Q: What is the target, and how does the starting design sit on it?

A: The target is a sigma-70 family RNA polymerase sigma factor from Actinoplanes italicus, possibly a single domain, and the binder is a nanobody. All structures here are computer models, and binding effects are predicted from them rather than measured.

Q: For reference, the target sequence is: MPDVRVDSVDGPVTQRAAMLSALSALTSRQRAVIVLRFFCDLSVEQAAVELNCTAGTVKSQTSKALQAMRTAMTGEEAEVHRG

The starting nanobody, numbered sequentially rather than by an antibody scheme, is: QVQLQESGGGLVAAGGSLRLSCAASGNIYIIVVTGWYRQAPGKERELVASITRSGRTDYADSVKGRFTISRDNAKNTVYLAMASLKPEDTAVYYCAARDLFNGATGLLRERYVSYWGQGTQVTVSS

A model of the two together, with the target as the first chain:
């Protein structure tokens, strides 16, 4: 049986794992806003109600979460290895 | 890197039906909205229909009640079922998708499209 673990970022298993890993690296609040806003399709106001926070907090957490996920999934900060 | 591949275009008589497919491959987990644009000769490209990851749909007024967009998550494929076709539906139909990193939410507006397919021709004869 060939090795099912692939070093390439092209494989579906690798791509799914990278997404799950990036989500896992977020804070609980950051993960919640990403899921609510983009996968559940809630507005900023709806997400604020669900999270019992302000719309401003939703917006700032969304911005921080997207930046962190972009970095994790593109690998650009992965080159800065934390010791 | 997401690739979108359309299929299902062709020639159909007025009043007929056709189903387009858009199969996504590559880093599909970042896609949050998928939809269909069309461009008739000499016309501007226009949004036909879109579907979000949660299943919320939107349609152009000109196709409401005749077209249905749907998603099969197991196949990573979005479909456009077109019924009661009219000659004015003749166009190249493009699959389009927006990724999460675009930052936009809501409808699939053209300036926020992250990935385009190559297009499939639909021709409706009278």
């Amino acid at each position: 049986m060939p090795d099912v673990r692939v070093d390439s970022v092209d494989g579906p298993v690798t791509q799914r794992a990278a997404m799950l890993s990036a989500l896992s690296a977020l804070t609980s609040r950051q993960r919640a806003v990403i899921v609510l806003r983009f996968f559940c399709d809630l507005s900023v106001e709806q997400a604020a109600v669900e999270l019992n926070c302000t719309a401003g907090t939703v917006k700032s957490q969304t911005s921080k979460a997207l930046q962190a996920m972009r970095t994790a999934m593109t690998g650009e900060e992965a080159e800065v290895h934390r010791g | 890197q997401v690739q979108l591949q359309e299929s299902g275009g062709g020639l159909v008589a007025a009043g007929g039906s056709l189903r387009l497919s858009c199969a996504a491959s590559g880093n599909i987990y970042i896609i949050v909205v998928t939809g269909w644009y069309r461009q008739a000769p000499g016309k501007e490209r226009e949004l036909v229909a879109s579907i979000t990851r949660s299943g919320r749909t939107d349609y152009a007024d000109s196709v409401k009640g005749r077209f249905t967009i749907s998603r099969d998550n197991a196949k990573n494929t979005v479909y456009l079922a077109m019924a009661s076709l009219k000659p004015e539906d003749t166009a190249v139909y493009y699959c389009a998708a927006r990724d999460l990193f675009n930052g936009a939410t809501g409808l699939l507006r053209e300036r926020y499209v992250s990935y385009w397919g190559q297009g499939t021709q639909v021709t409706v004869s009278s």

Which residues meet?

A: In the binder's CDR1 loop, Asn27 and Tyr29 lie against the target's Gln15 region, Ile30 against Met73 and Val32 against Phe39. In CDR2, Thr52 hydrogen-bonds to the target's Asp41 and Arg53 rests on Phe39. In CDR3, Leu100 and Phe101 cover a largely hydrophobic helical surface, while Thr105 hydrogen-bonds to the target's Arg37.

Q: The binder's Gly26 grazes the target's Gln15, and Asn27 packs against it. Does G26H/N27Y improve predicted binding?

A: No, it is a predicted regression. His26 only brushes the target's Pro12, and Tyr27 hardly reaches Gln15. The binder's Arg56 gains contact with Asp41, but Ile30 leaves Met73 and Thr105 loses its bond to Arg37. The larger rings may shift the whole binder. The starting design remains the baseline.

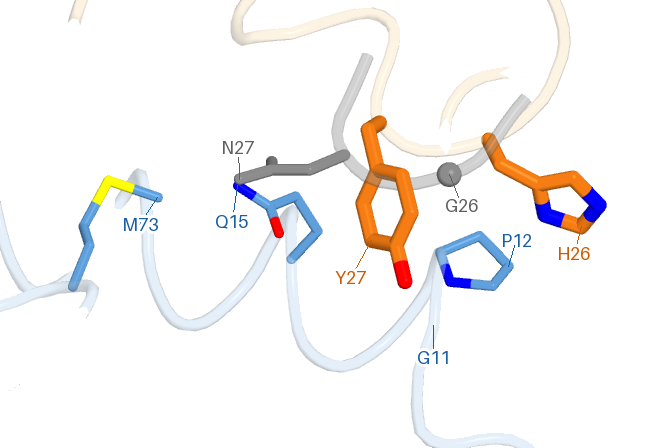
G26H/N27Y near the target's Pro12 and Gln15, with old side chains gray, new ones orange and target residues blue. These views use one predicted model apiece and draw its polar contacts as dashes; the text follows the consensus of the predictions, so the two can differ.

Q: The binder's Phe101 packs on Met69, Arg70 and Met73, with a backbone hydrogen bond to Arg70; Gly103 skims Phe38 and Leu66. True or false: F101Y/G103A changes predicted binding very little.

A: False; predicted binding deteriorates sharply. No reliable pose emerges. A hydroxyl may suit this greasy patch poorly, or the loop may need glycine's flexibility.

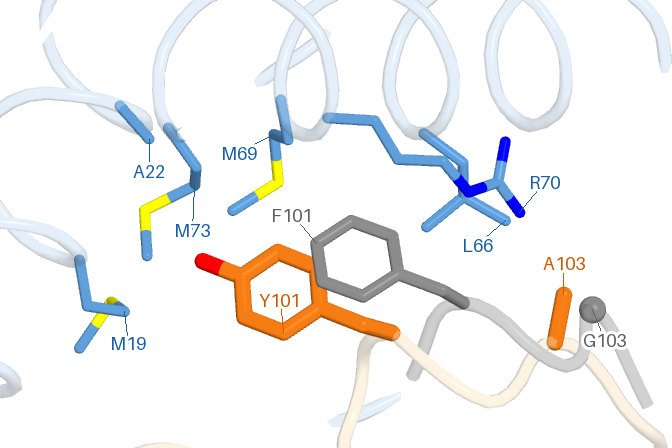
F101Y/G103A beside the target's Leu66, Met69, Arg70 and Met73.

Q: The binder's Asn27 touches Gln15, and Val32 touches Phe39. Which direction does predicted binding move with N27H/V32Y?

A: Downward. The model cannot place this design with confidence. Tyrosine could be too bulky for valine's spot, but the histidine might equally be responsible.

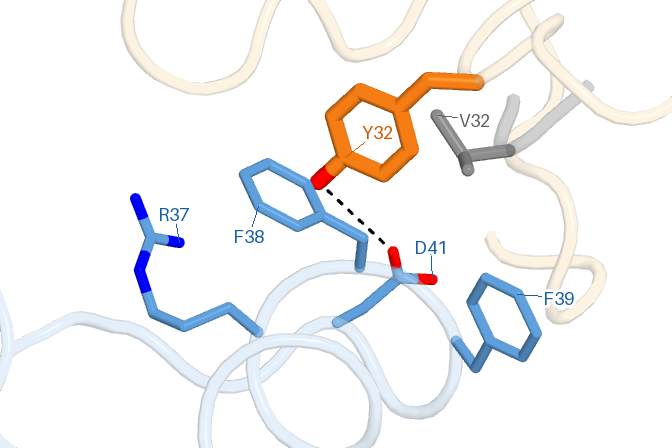
V32Y near the target's Phe38 and Phe39.

Q: The binder's Arg53 rests on Phe39, and Leu100 nestles among Ile34, Phe38, Leu66 and Met69. Is R53G/L100G expected to bind less well than the baseline?

A: Yes, much weaker binding is predicted, with no dependable pose. Removing both side chains presumably leaves the target's hydrophobic residues uncovered and loosens both loops.

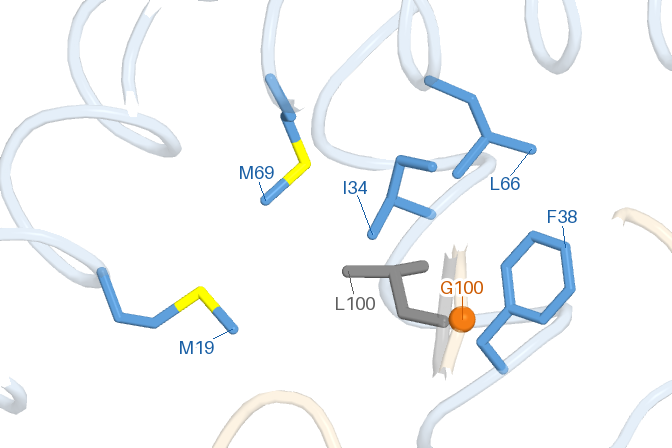
L100G, overlaid on the earlier design's pose, among the target's Ile34, Phe38, Leu66 and Met69.

Q: The binder's Gly26 just reaches Gln15, while Tyr29 lies on Gln15, Arg16 and Met19. What is your best estimate: does G26L/Y29R strengthen, weaken or preserve binding?

A: Weakens it greatly, by this estimate. The placement is uncertain, but arginine would trade an aromatic ring for a positive charge near the target's Arg16, and leucine could constrain the backbone.

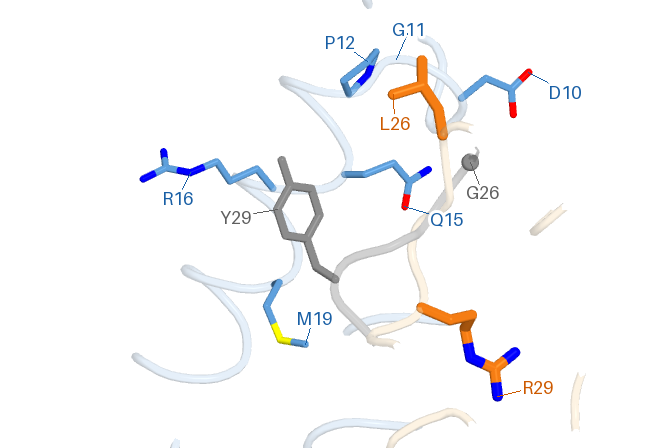
G26L/Y29R, overlaid on the earlier design's pose, near the target's Gln15, Arg16 and Met19.

Q: The binder's Asn27 meets Gln15, and Leu100 fills the hollow between Ile34, Phe38, Leu66 and Met69. Is N27Y/L100V predicted to be better, worse or the same as the baseline?

A: Far worse in the prediction, and without a convincing pose. Valine is probably too short for the hollow, although Tyr27 has already appeared in a design that scores below the baseline.

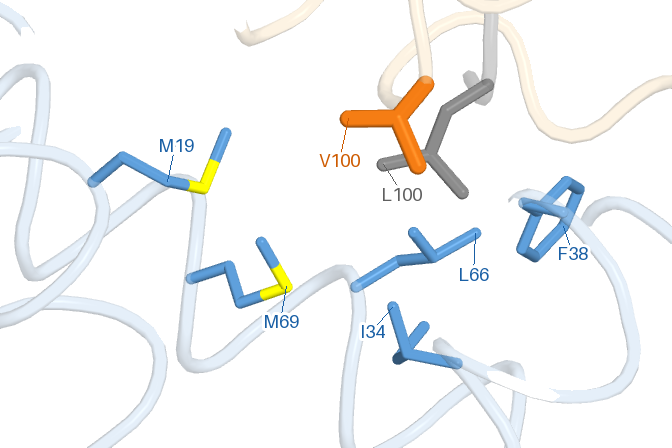
L100V facing the target's Ile34, Phe38, Leu66 and Met69.

Q: The binder's Arg56 grazes Asp41; Thr105 bonds to Arg37 and leans on Phe38. Is R56S/T105I a predicted improvement?

A: No, a predicted regression, with no settled pose. Isoleucine lacks threonine's hydrogen-bonding hydroxyl, and serine removes a positive charge near Asp41. Either could matter.

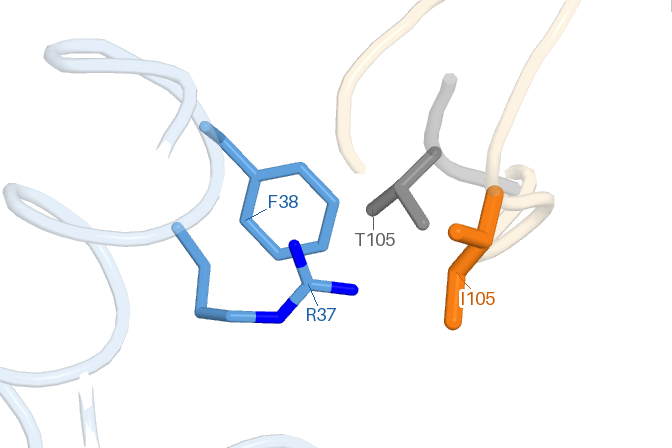
T105I beside the target's Arg37 and Phe38.

Q: The binder's Ser54 lightly touches Phe39, Cys40 and Asp41, and Leu100 occupies its hydrophobic hollow. True or false: S54G/L100V leaves expected binding about the same.

A: False; expected binding falls steeply, and the pose is unresolved. Val100 has now fared badly with different partners, which suggests that leucine's reach matters, though the replacement never appears alone.

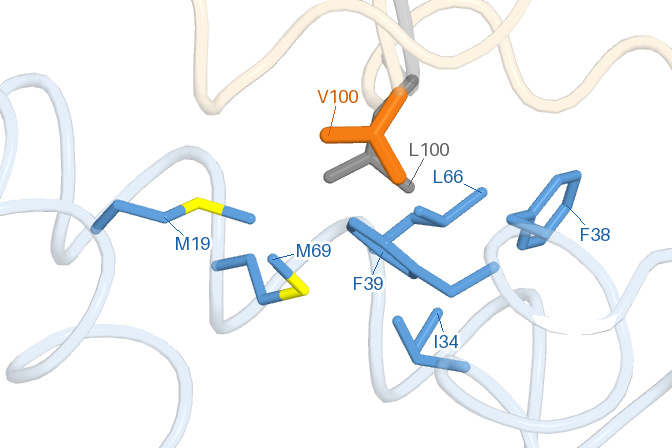
L100V among the target's Ile34, Phe38, Leu66 and Met69.

Q: The binder's Asn27 sits against Gln15, and Tyr29 against Gln15, Arg16 and Met19. Which way does predicted binding move with N27I/Y29W?

A: Upward, making this the new baseline. Ile27 packs on the target's Met73. Trp29 spreads over Ala18, Met19, Ala22, Phe39, Met69 and Met73, and the binder's Gly26, Ile28 and Trp29 form backbone hydrogen bonds with Gln15. The broad indole plausibly buries more hydrophobic surface, outweighing lost contacts between Ile30 and Met73 and between Leu100 and Ile34. Neither replacement can take sole credit.

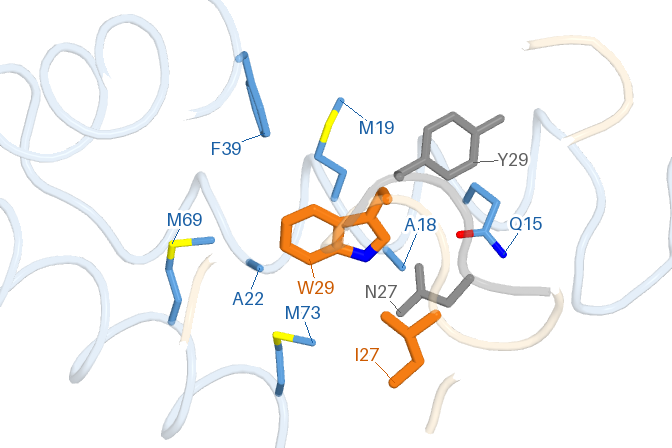
N27I/Y29W against the target's Gln15, Ala18, Met19, Ala22, Met69 and Met73.

Q: The binder's Ala104 brushes Phe38, and Thr105 packs on it. Would one expect A104P/T105R to bind less well than the baseline?

A: Yes, far weaker binding is expected. Pro104 makes no lasting contact. Arg105 touches the target's Arg37, Phe38, Asp41 and Leu42, even bonding to the Leu42 backbone, but brings its positive charge close to Arg37. That repulsion, or proline's rigidity, may outweigh the added contacts.

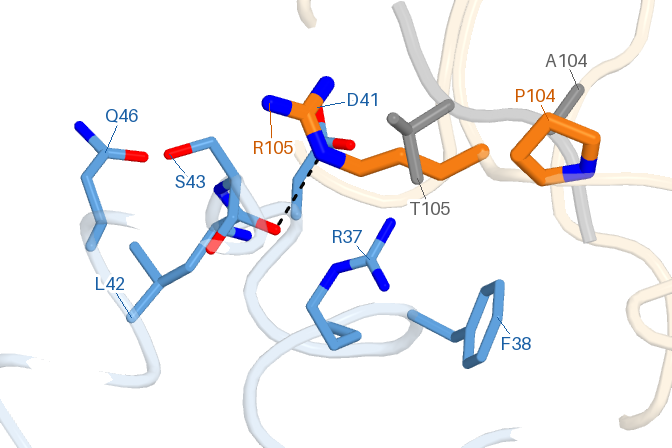
A104P/T105R near the target's Arg37, Phe38, Asp41 and Leu42.

Q: The binder's Val33 has no steady target contact, while Thr52 hydrogen-bonds to Asp41. By your estimate, does V33T/T52R strengthen, weaken or preserve binding?

A: Strengthens it, by this estimate, and both replacements join the baseline. Arg52 forms a salt bridge with the target's Asp41, displacing one that the binder's Arg56 makes in the previous baseline, and Trp29 loses touch with Phe39. Position 52 may offer better geometry for the charge pair. Thr33 still makes no steady contact, though an indirect effect is possible.

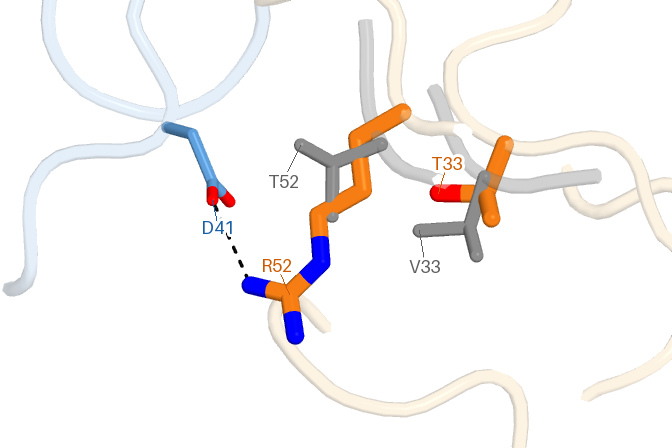
V33T/T52R with the target's Asp41.

Q: The binder's Phe101 covers Met69, Arg70 and Met73, and Gly103 grazes Arg37, Phe38 and Leu66. Is F101L/G103R computed to bind better, worse or the same?

A: Much worse, as computed. Leu101 keeps the backbone bond to Arg70 but packs only on Met73. Arg103 reaches Leu66 and lies near the target's Arg70, so repulsion is a plausible cause, alongside the reduced packing.

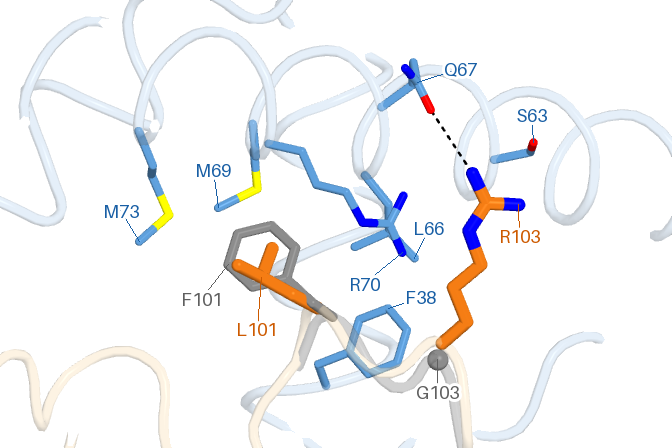
F101L/G103R near the target's Leu66, Arg70 and Met73.

Q: The binder's Phe101 still lies across Met69, Arg70 and Met73, and Gly106 barely meets Asp41. Does F101A/G106D improve modelled binding?

A: No, the model shows a large regression and no trustworthy pose. Alanine probably covers too little of the helix, and aspartate could repel the target's Asp41.

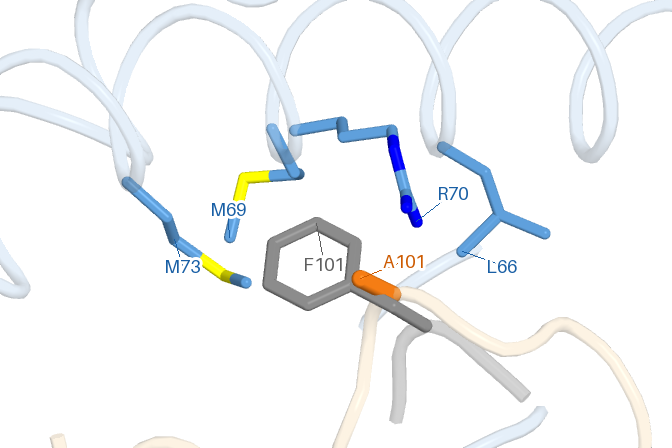
F101A facing the target's Met69, Arg70 and Met73.

Q: The binder's Val32 now rests on Phe38, with Phe101 on Met69, Arg70 and Met73. True or false: V32M/F101L changes predicted binding very little.

A: False; predicted binding improves, and this becomes the baseline. Met32 spans the target's Phe38 and Phe39, while Leu101 packs on Arg70 and Met73 and retains the backbone bond. The binder's Ile30 regains Met73, and Leu100 regains Ile34. These flexible hydrophobic side chains may let the loops seat more snugly. The result also casts suspicion on Arg103 in F101L/G103R, although Met32 could be compensating for leucine here.

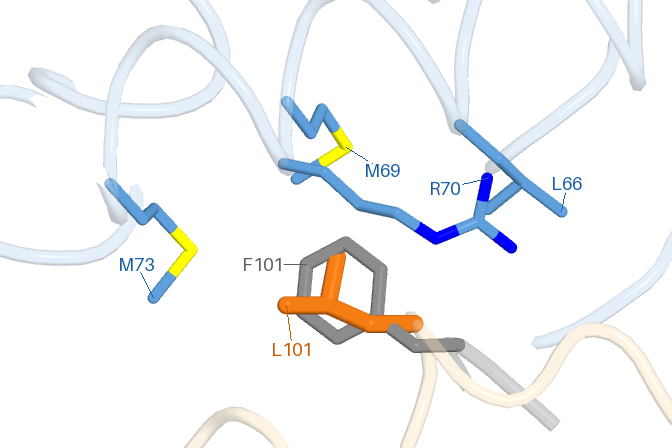
F101L beside the target's Met69, Arg70 and Met73.

Q: The binder's Arg53 lies on Phe39; Thr105 bonds to Arg37 and touches Phe38. Where does predicted binding go with R53A/T105I?

A: Steeply downward. Ala53 scarcely reaches Phe38 and Phe39. Ile105 packs on Arg37 and Phe38 without the hydrogen bond, and the binder's Ile28 loses its backbone bond to Gln15. Lost packing and lost polar contacts may both contribute.

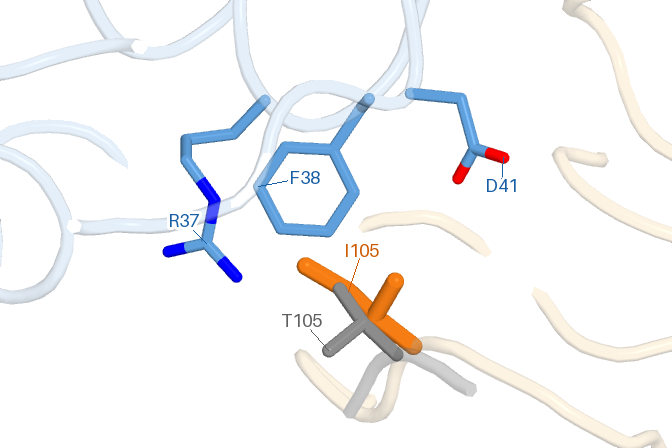
T105I against the target's Arg37 and Phe38.

Q: The binder's Arg52 pairs with Asp41, and Leu100 contacts Ile34, Phe38, Leu66 and Met69. Is R52Y/L100Y predicted to bind less well than the baseline?

A: Yes, much weaker binding is predicted, and no firm pose appears. Tyrosine cannot form the salt bridge at 52 and may overfill the hollow at 100.

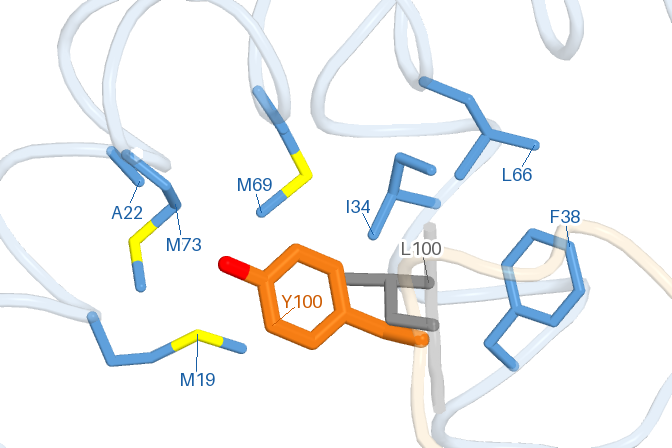
L100Y among the target's Ile34, Phe38, Leu66 and Met69.

Q: Which design is best overall?

A: The one carrying N27I/Y29W/V32M/V33T/T52R/F101L. Its predicted binding is far better than the starting design's, although confidence in the interface is only moderate.

Its sequence is: QVQLQESGGGLVAAGGSLRLSCAASGIIWIIMTTGWYRQAPGKERELVASIRRSGRTDYADSVKGRFTISRDNAKNTVYLAMASLKPEDTAVYYCAARDLLNGATGLLRERYVSYWGQGTQVTVSS

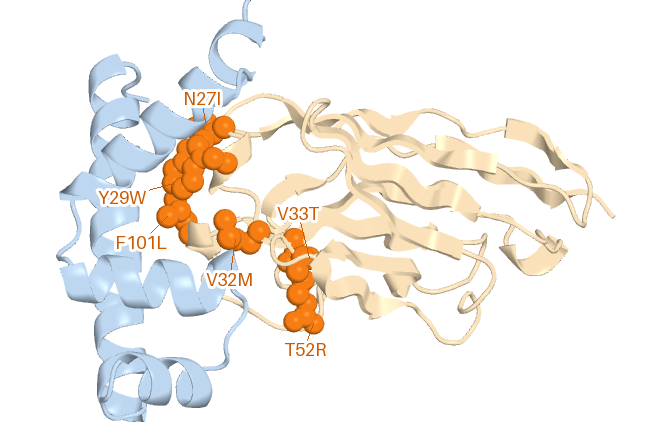
The final complex, with the target pale blue, the binder pale orange and side chains differing from the start as orange spheres.

Q: What does this target want from a binder?

A: The predictions favor well-fitted hydrophobic side chains on its helices. On the binder, that means tryptophan at 29 over the target's Met19, Met69 and Met73, isoleucine at 30 on Met73, and methionine at 32 across Phe38 and Phe39. Leucine at 100 suits the hollow by Ile34 and Leu66, and leucine or phenylalanine at 101 covers Arg70 and Met73.

Around that core, they favor CDR1 backbone bonds to the target's Gln15, arginine at 52 for Asp41, arginine at 53 on Phe39, and threonine at 105 for Arg37.

They disfavor shrinking or enlarging the binder's Leu100, trimming 53 or 101 to alanine, and placing positive charge near the target's Arg16, Arg37 or Arg70. Designs that replace the binder's glycines at 26, 103 or 106 also fare worse. Because every replacement comes paired with another, these preferences for individual positions remain inferences.